# An antibody Fv against a Colwelliaceae PBP domain-containing protein

The surface covered by this antibody Fv, on a PBP domain-containing protein from Colwelliaceae, is made of helices and the loops beside them. It is rich in arginine and lysine, with aliphatic and aromatic side chains lying between the charges. All structures and binding outcomes described here come from computation, and none from experiment.

Target sequence: MVNPSVEHTKLSKLELRRIFSKRITRWPDGQPIVVFVLASNNPIHQRFSKEILKIFPYQLDRIWNKMIFSGVGSAPIVVKDLETLLAEVKNTPGAIGYGENIAEQGGLHVIEIIN

Starting design: VH: EVQLVESGGGLVQPGGSLRLSCAASGFIFSDYGMNWVRQAPGKGLEWVGEIKNEAEDYTTHYAESVKGRFTISRDDSKNSLYLQMNSLKTEDTAVYYCARADDPVFFPPDSPGNMGPWGQGTTVTVSS VL: DIVMTQTPLSLSVTPGQPASISCKSSQSLRDFWLDNVLNWVLQKPGQSPQRLIYEASKRDSGVPDRFSGSGSGTDFTLKISRVEAEDVGVYYCMQTTDLYTFGQGTKLEIK

The two are predicted to dock like this:
């Protein structure tokens, strides 16, 4: 899911992996990507990481830690629960996040995952 | 230092079978997908196939020229990649290289691209 | 299937002169953020392949700055600003957008 300010409606699995690994930090129009995640031990995060990104959560944590250690980038913003994550995405231009059982709501766009 | 060492090449008759191995060291083998690439004598490089890591369910893909005859497998506990070649043809004669798949997701931003480093190769000759 | 076409297939260059190799794909390799799906590989005589350029324009570690890559979409170029004797070998472009495909190779020789 993305903030309505994001023009993209379709993302490939590779593009999602680059976004959530912080390999890509800006949308094509130059708007900063703001990534919100749940804690790595959260079941929703684990299912997203494994089933959508096809990355084990511990591998993703290693990627983020390497970026912080190298000084090249920053980790995604960790929020306490899904309700907070959805609220942050609604209120943050350029934001992207995830969730389960999400009805389409005003202030959120659901991204189609393409191959 | 990343090292990939292929072995198991040799002379085999058409219709025969051969199993190649690739021993990996100097990196966390289980984090990476792996590739087999071959080069026939005097010819260019040809991708043979890939195997993904555990997070991608060890999914394999093959070039059409080898599909159904070749099987790629790996043993993460032994840091080893394998290529089982069955129903070999004379056109399978080549030097076979293993190569690491560099998925950008698993690397720092300054990592190399999508394939490499490469092994030194092992030679397979299929002739009667 | 994505076809990669290199031109020229053979190149003979006087030491110190520039060289340019073209690679054209049958389909766009465009990634709006990065061209990390186009690589340049060198195979020196008697050696295994080695990476030169990744993401169309980024030099691998230890690659001299006389090597540069450019291009996007379907058209890519590898340039060597001043060819040296150690640069001899066969240069391949490689796409990774849909599985893997190599170009035919360009043999670089010193005249």
């Amino acid at each position: 899911m993305v903030n309505p300010s994001v023009e993209h409606t379709k993302l490939s699995k590779l593009e999602l992996r680059r976004i959530f690994s912080k390999r890509i930090t800006r949308w094509p129009d130059g708007q900063p990507i703001v990534v919100f995640v749940l804690a790595s031990n959260n079941p929703i995060h684990q299912r997203f990481s494994k089933e959508i990104l096809k990355i084990f959560p511990y591998q993703l944590d290693r990627i983020w830690n390497k970026m912080i250690f190298s000084g090249v980038g920053s980790a995604p913003i960790v929020v306490k629960d899904l309700e907070t994550l959805l609220a942050e995405v609604k209120n943050t231009p350029g934001a992207i996040g995830y969730g389960e059982n999400i009805a389409e709501q005003g202030g959120l766009h659901v991204i189609e995952i393409i191959n | 230092e990343v090292q990939l060492v292929e072995s198991g090449g040799g002379l085999v008759q058409p219709g025969g079978s051969l199993r190649l191995s690739c021993a990996a060291s100097g990196f966390i083998f289980s984090d990476y997908g792996m590739n087999w690439v071959r080069q026939a004598p005097g010819k260019g490089l040809e991708w043979v196939g890939e195997i993904k890591n555990e997070a991608e369910d060890y999914t394999t893909h093959y070039a059409e020229s080898v599909k159904g005859r070749f099987t790629i497998s790996r043993d993460d506990s032994k840091n080893s990649l394998y290529l089982q070649m069955n129903s070999l043809k004379t056109e399978d004669t080549a030097v076979y290289y293993c190569a690491r798949a560099d998925d950008p997701v698993f690397f720092p931003p300054d990592s190399p691209g999508n394939m490499g480093p490469w092994g030194q190769g092992t030679t397979v000759t299929v002739s009667s | 299937d994505i076809v990669m076409t290199q031109t020229p297939l053979s190149l003979s260059v006087t030491p110190g002169q520039p060289a340019s190799i073209s690679c054209k794909s049958s389909q766009s390799l465009r990634d709006f953020w990065l061209d990390n799906v186009l690589n340049w590989v060198l195979q020196k005589p008697g050696q295994s392949p080695q990476r030169l350029i990744y993401e169309a324009s980024k030099r691998d570690s230890g690659v001299p700055d006389r090597f540069s890559g450019s291009g996007s979409g379907t058209d890519f170029t590898l340039k060597i600003s001043r060819v040296e004797a150690e640069d001899v070998g066969v240069y391949y472009c490689m796409q990774t957008t849909d599985l893997y495909t190599f170009g035919q190779g360009t043999k670089l020789e010193i005249k």

Numbering is sequential along each chain and follows no antibody scheme. Binder residues carry the prefix VH or VL, and residues without a prefix belong to the target. Each mutant is built on the best design so far and compared with it.

## CDR-L1 and CDR-H3 around the target's early helix

VL Val37Leu lengthens a CDR-L1 side chain that only grazes Arg18. Computed binding goes up sharply, and the mutant becomes the best design so far. VL Leu37 makes no lasting contact with the target in this model, so the contacts do not explain the gain.

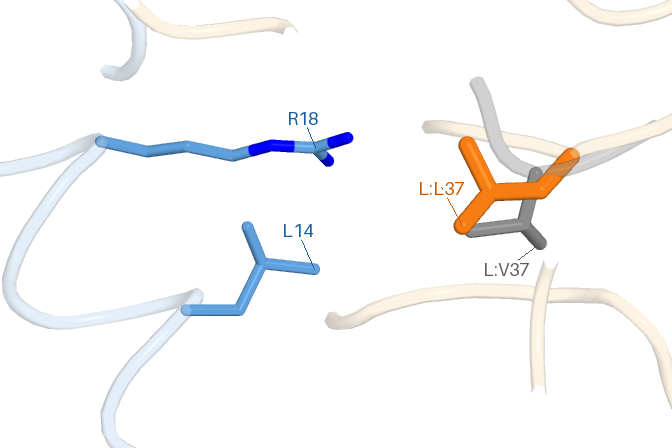
VL Val37Leu, with the old side chain in gray, the new one in orange and target residues Leu14 and Arg18 in blue. Here and below, any dashes link polar atoms that lie close in one sampled model; the discussion ignores those that don't recur across predictions.

VH Phe107Asp/VL Phe32Gly replaces two aromatic rings, the first brushing Arg23 and the second resting on Leu11 and Glu15. Computed binding goes up, and both changes are carried forward. VH Asp107 forms a backbone hydrogen bond to Arg23. VL Gly32 hardly reaches Glu15, but VL Trp33 gains hydrogen bonds to that residue and VL Leu34 settles against Ile24, while VL Asp31 loses its salt bridge to Arg18. Glycine may let CDR-L1 sit differently, although neither change can be credited alone.

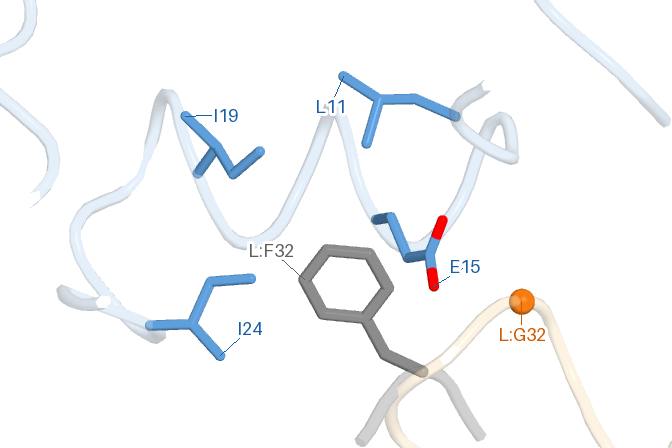
VL Phe32Gly with target residues Leu11, Glu15, Ile19 and Ile24.

## The VH loops and the face around Gln59

In VH Asp31Leu/Val105Trp, the original aspartate hydrogen-bonds to Gln59 and forms a salt bridge with Arg62. The valine lies against Arg17 and makes a backbone hydrogen bond to Arg23. Computed binding goes down steeply, and the pair is dropped. VH Leu31 keeps only a faint contact with Gln59. VH Trp105 spreads across a patch that includes Arg17, Ile55, Leu60 and Ile63, but the salt bridge from VH Asp103 to Arg17 disappears. The extra packing probably cannot repay the lost charge pairs.

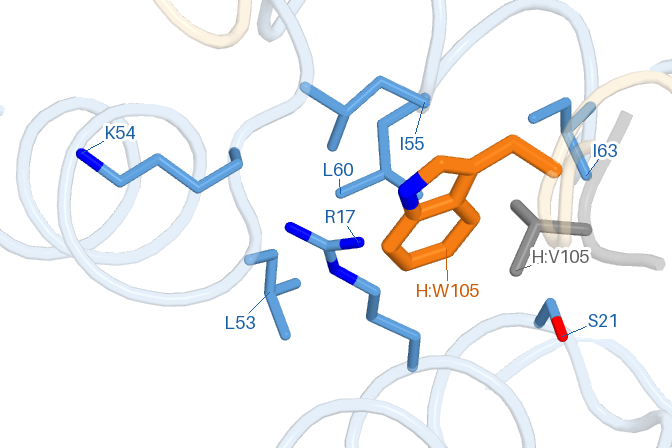
VH Val105Trp among target residues including Arg17, Ile55, Leu60 and Ile63.

VH Glu56Leu/Phe106Arg alters a glutamate that pairs with Lys13 and leans on Lys54, together with a ring that covers Gln59 and Ile63. Computed binding goes down by a wide margin, and neither change is kept. The complex cannot be modelled reliably, so the new contacts are unknown. Removing an acid and adding a base plausibly works against such a positive surface.

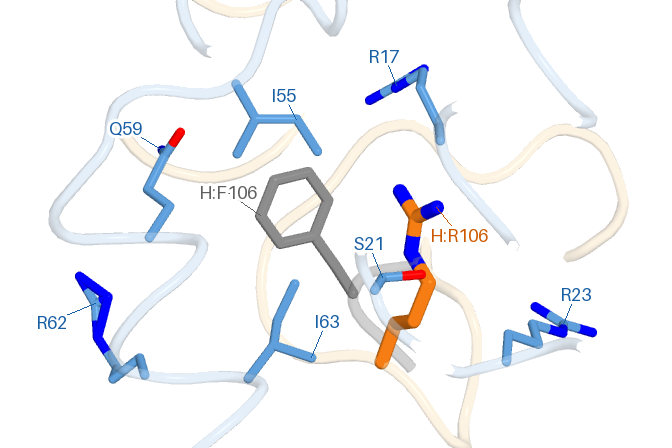
VH Phe106Arg with target residues including Gln59, Arg62 and Ile63.

## Acidic side chains and the middle of CDR-H3

VH Pro108Asp/VL Asp31Glu changes a proline that skims Arg23 and an aspartate that hydrogen-bonds to Ser12 and touches Leu14. Computed binding stays about level, so the best design so far stands. VL Glu31 reproduces the old contacts. VH Asp108 gains a salt bridge to Lys66, while VH Pro109 lets go of Lys66, Met67 and Val72, and these effects may cancel.

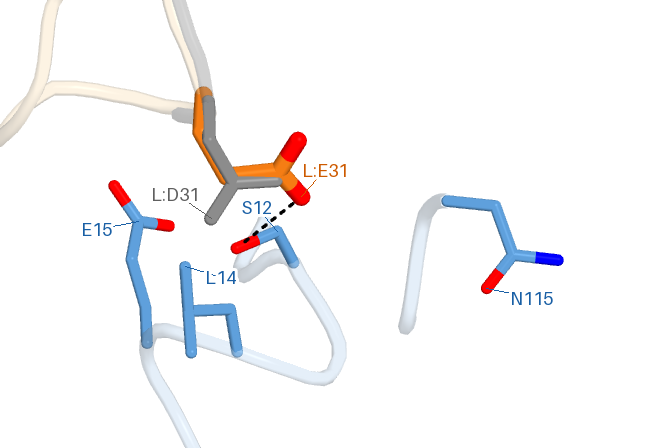
VL Asp31Glu beside target residues Ser12, Leu14, Glu15 and Asn115.

VH Asp31Asn puts an amide in place of the carboxylate that engages Gln59 and Arg62. Computed binding goes down, and the aspartate stays. VH Asn31 keeps the hydrogen bond to Gln59 but has no salt bridge to Arg62. VH Pro109 also loses its packing, as it does in the previous mutant at no net cost. Because the two side chains are so alike in shape, the missing charge is the likely cause.

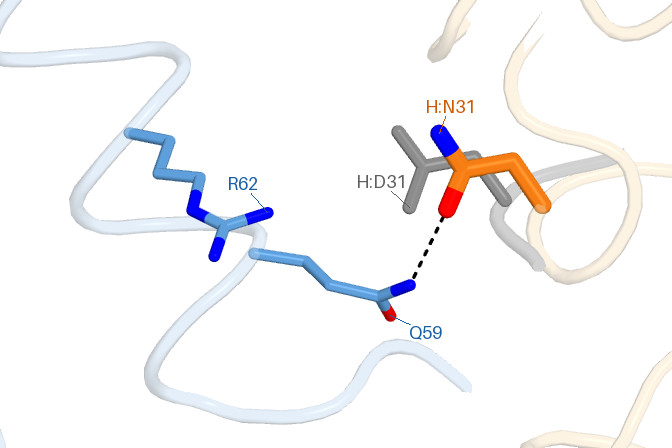
VH Asp31Asn with target residues Gln59 and Arg62.

VH Glu54Ser/Val105Ala shortens the glutamate lying against Phe56 and the valine that meets Arg17 and Arg23. Here computed binding goes down, and the mutant is set aside. VH Ser54 scarcely reaches Phe56, and VH Ala105 only brushes Arg17, Ser21, Arg23, Ile55 and Ile63. The salt bridge from VL Asp35 to Arg18 is lost too. Looser packing at either changed site could be responsible.

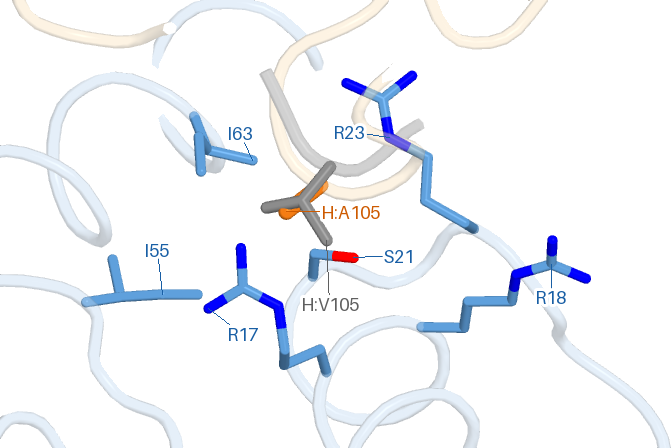
VH Val105Ala with target residues including Arg17, Ser21, Ile55 and Ile63.

VH Asp31Trp exchanges the partner of Gln59 and Arg62 for a large aromatic residue. Computed binding goes down a long way, and the change is discarded. VH Trp31 lies against both target residues but forms neither the hydrogen bond nor the salt bridge. Together with the asparagine and leucine mutants, this suggests that polar pairing matters more here than covering the surface.

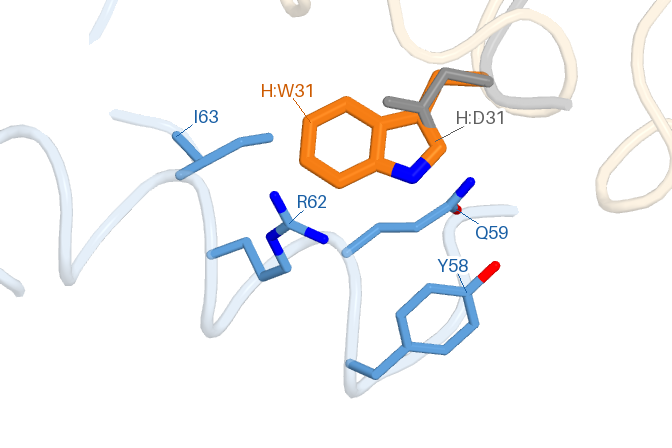
VH Asp31Trp beside target residues Tyr58, Gln59, Arg62 and Ile63.

VH Pro108Asp, now alone, replaces the proline that lightly touches Arg23. Computed binding is essentially unchanged, and the proline is retained. Again VH Asp108 pairs with Lys66, while VH Pro109 leaves Lys66, Met67 and Val72, this time for Arg23. A new salt bridge may bring little when it displaces a neighbour's packing.

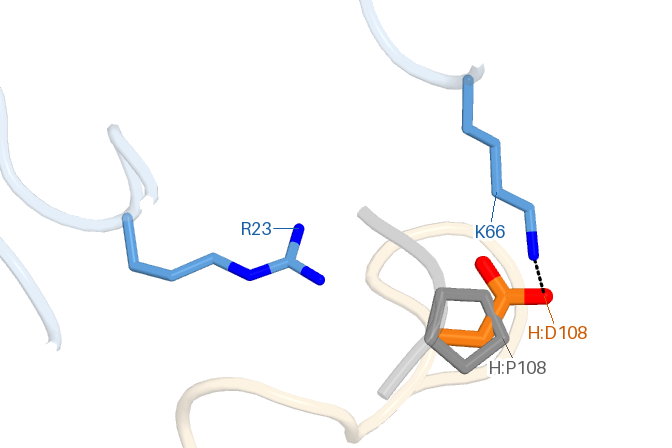
VH Pro108Asp with target residues Arg23 and Lys66.

## Where VH and VL meet near Arg18

VH Val105Ile/VL Asp35Phe adds a carbon to the valine beside Arg17 and Arg23, and puts a ring in place of the aspartate paired with Arg18. Computed binding goes up, making this the best design so far. VH Ile105 keeps the backbone hydrogen bond to Arg23 and fits against Arg17, Arg18, Ser21, Ile55 and Ile63. VL Phe35 covers Leu14, Glu15, Arg18 and Ile24. Long charged side chains have hydrocarbon stems that accept nonpolar partners, and the broader packing probably outweighs the lost salt bridge. The share owed to each change is not isolated.

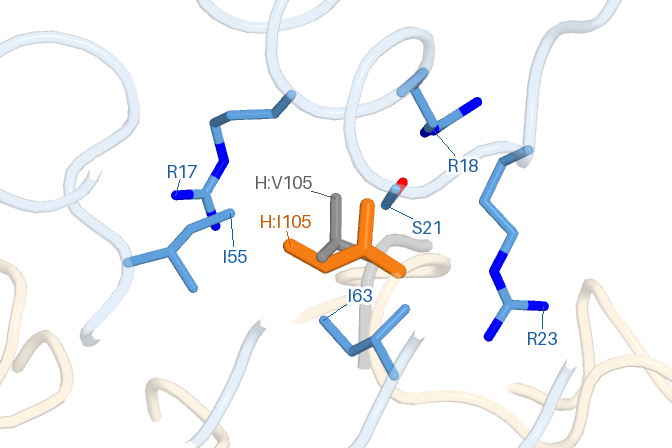
VH Val105Ile among target residues Arg17, Arg18, Ser21, Arg23, Ile55 and Ile63.

VH Pro109Val/VL Gly32Ser changes a proline resting on Lys66 and Met67, and a glycine just within reach of Ser12, Glu15 and Ile114. With this pair computed binding goes down, and neither change is adopted. VH Val109 contacts Val72 instead. VL Ser32 hydrogen-bonds to Glu15, but VL Asp31 now sits close to that same acid. Charge repulsion may contribute, as may altered loop shapes, since proline and glycine both have unusual backbone preferences.

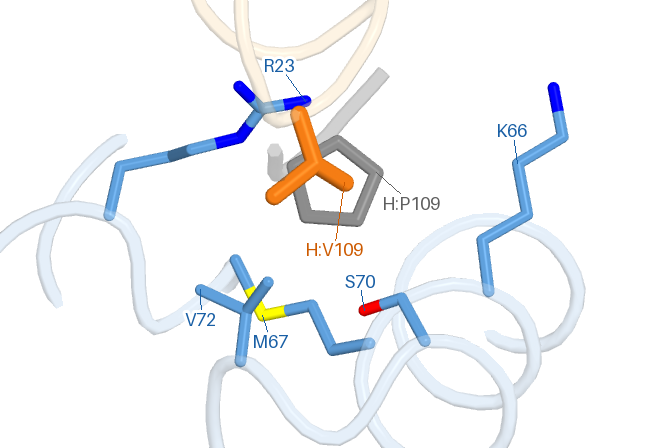
VH Pro109Val with target residues Arg23, Lys66, Met67, Ser70 and Val72.

VH Pro104Glu/Pro108Lys replaces two CDR-H3 prolines. The first lies on Arg18 and makes a backbone hydrogen bond to Arg23, which the second merely grazes. Computed binding goes down, so both prolines remain. VH Glu104 preserves the old contacts, reaches Leu14 and adds a salt bridge to Arg18. VH Lys108 brushes Lys66, and VH Pro109 loses its packing. A more flexible loop, or a lysine facing another lysine, may cost more than the salt bridge returns.

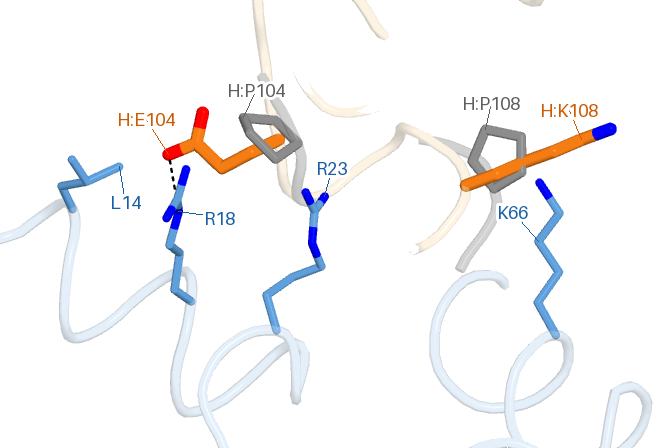
VH Pro104Glu/Pro108Lys with target residues Leu14, Arg18, Arg23 and Lys66.

VH Ile105Gln brings a polar side chain to the position surrounded by Arg17, Arg18, Ser21, Ile55 and Ile63. Computed binding holds roughly steady, and isoleucine is kept. VH Gln105 retains the backbone bond to Arg23 and the contact with Ile63, and it hydrogen-bonds to Arg18. That bond may offset the reduced packing and the loss of the salt bridge from VH Asp103 to Arg17.

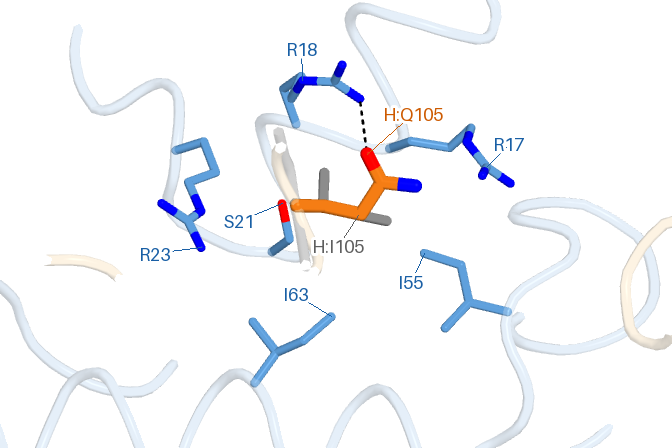
VH Ile105Gln with target residues including Arg17, Arg18, Arg23 and Ile63.

## The stretch from Lys54 to Met67

VH Asn53Arg/Pro109Thr alters an asparagine at the fringe of Gln59 and the proline on Lys66 and Met67. Computed binding goes down markedly, and the pair is not carried forward. VH Arg53 hydrogen-bonds to the backbone of Lys54 but comes close to Arg17. VH Thr109 finds no stable partner, and VH Asp107 loses its backbone bond to Arg23. Repulsion between the arginines and a disturbed CDR-H3 are both plausible causes.

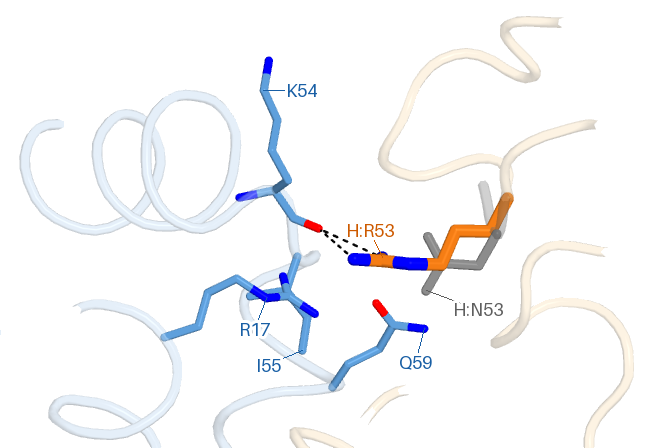
VH Asn53Arg beside target residues Arg17, Lys54, Ile55 and Gln59.

VH Phe106Glu/Asp107Gln replaces the ring on Gln59 and Ile63 and the aspartate with a backbone bond to Arg23. Computed binding goes down heavily, leaving the best design so far in place. VH Glu106 forms a salt bridge with Arg62, but the ring's packing is gone, and VH Ile28 loses contact with Arg62. VH Gln107 only skims Lys66. Complementary charge apparently cannot replace the lost packing and hydrogen bond.

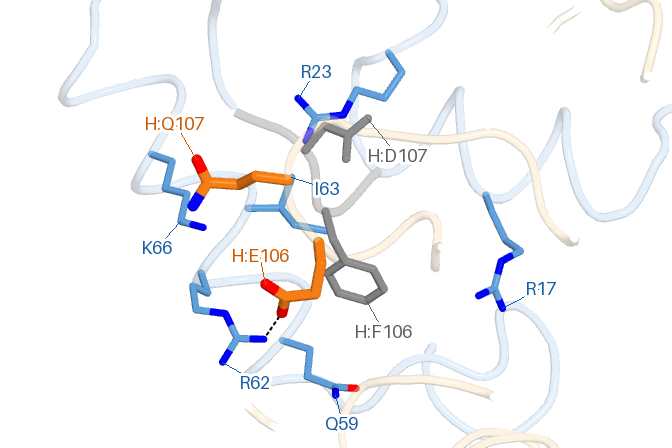
VH Phe106Glu/Asp107Gln with target residues including Arg23, Gln59, Arg62, Ile63 and Lys66.

VH Ile28Val trims a CDR-H1 side chain that leans on Arg62. Computed binding barely moves, and the change is not taken up. VH Val28 has no persistent contact with the target, which suggests that the isoleucine's packing contributes little.

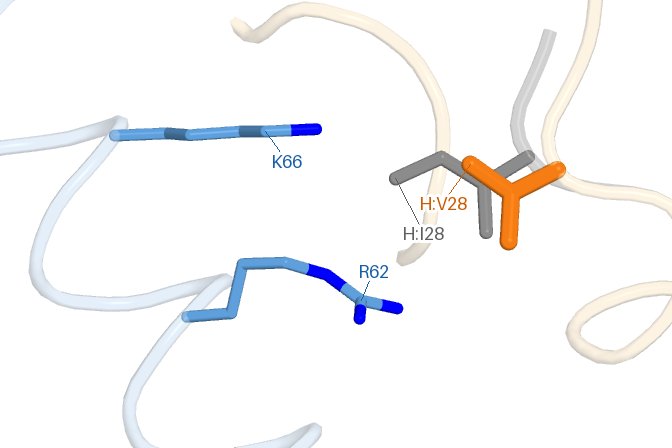
VH Ile28Val with target residues Arg62 and Lys66.

## The whole interface

The best design overall carries VH Val105Ile/Phe107Asp and VL Phe32Gly/Asp35Phe/Val37Leu. Its computed binding is far above that of the start, and its interface is predicted with confidence.

Final design: VH: EVQLVESGGGLVQPGGSLRLSCAASGFIFSDYGMNWVRQAPGKGLEWVGEIKNEAEDYTTHYAESVKGRFTISRDDSKNSLYLQMNSLKTEDTAVYYCARADDPIFDPPDSPGNMGPWGQGTTVTVSS VL: DIVMTQTPLSLSVTPGQPASISCKSSQSLRDGWLFNLLNWVLQKPGQSPQRLIYEASKRDSGVPDRFSGSGSGTDFTLKISRVEAEDVGVYYCMQTTDLYTFGQGTKLEIK

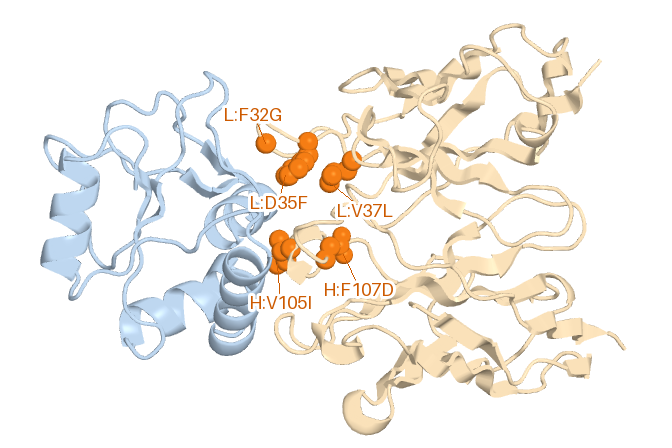
The final complex, with the target in pale blue, the binder in pale orange and the side chains that differ from the start as orange spheres.

## What this target wants from a binder

The predictions favor well-placed acids around a closely packed centre. The clearest preference is for aspartate at VH 31, facing Gln59 and Arg62. In CDR-H3 they favor a medium-sized residue at VH 105, where isoleucine and glutamine do about equally well. They also favor phenylalanine at VH 106 over Gln59 and Ile63, and a loop that keeps its backbone hydrogen bonds to Arg23, including the one from VH Asp107.

In CDR-L1, the favored arrangement has VL Gly32 followed by VL Trp33, VL Leu34 and VL Phe35, whose nonpolar side chains cover the patch around Glu15 and Ile24. Leucine is strongly favored over valine at VL 37. It touches Leu14 in the final model, though the reason for its advantage remains uncertain.

The predictions argue against removing the charge at VH 31. Less directly, because the evidence comes from paired changes, they disfavor new positive charges near the target's basic residues, very small or very bulky residues at VH 105, and the loss of VH Glu54, VH Glu56, VH Pro104 or VH Pro109. They give no reason to add a salt bridge at the expense of existing packing.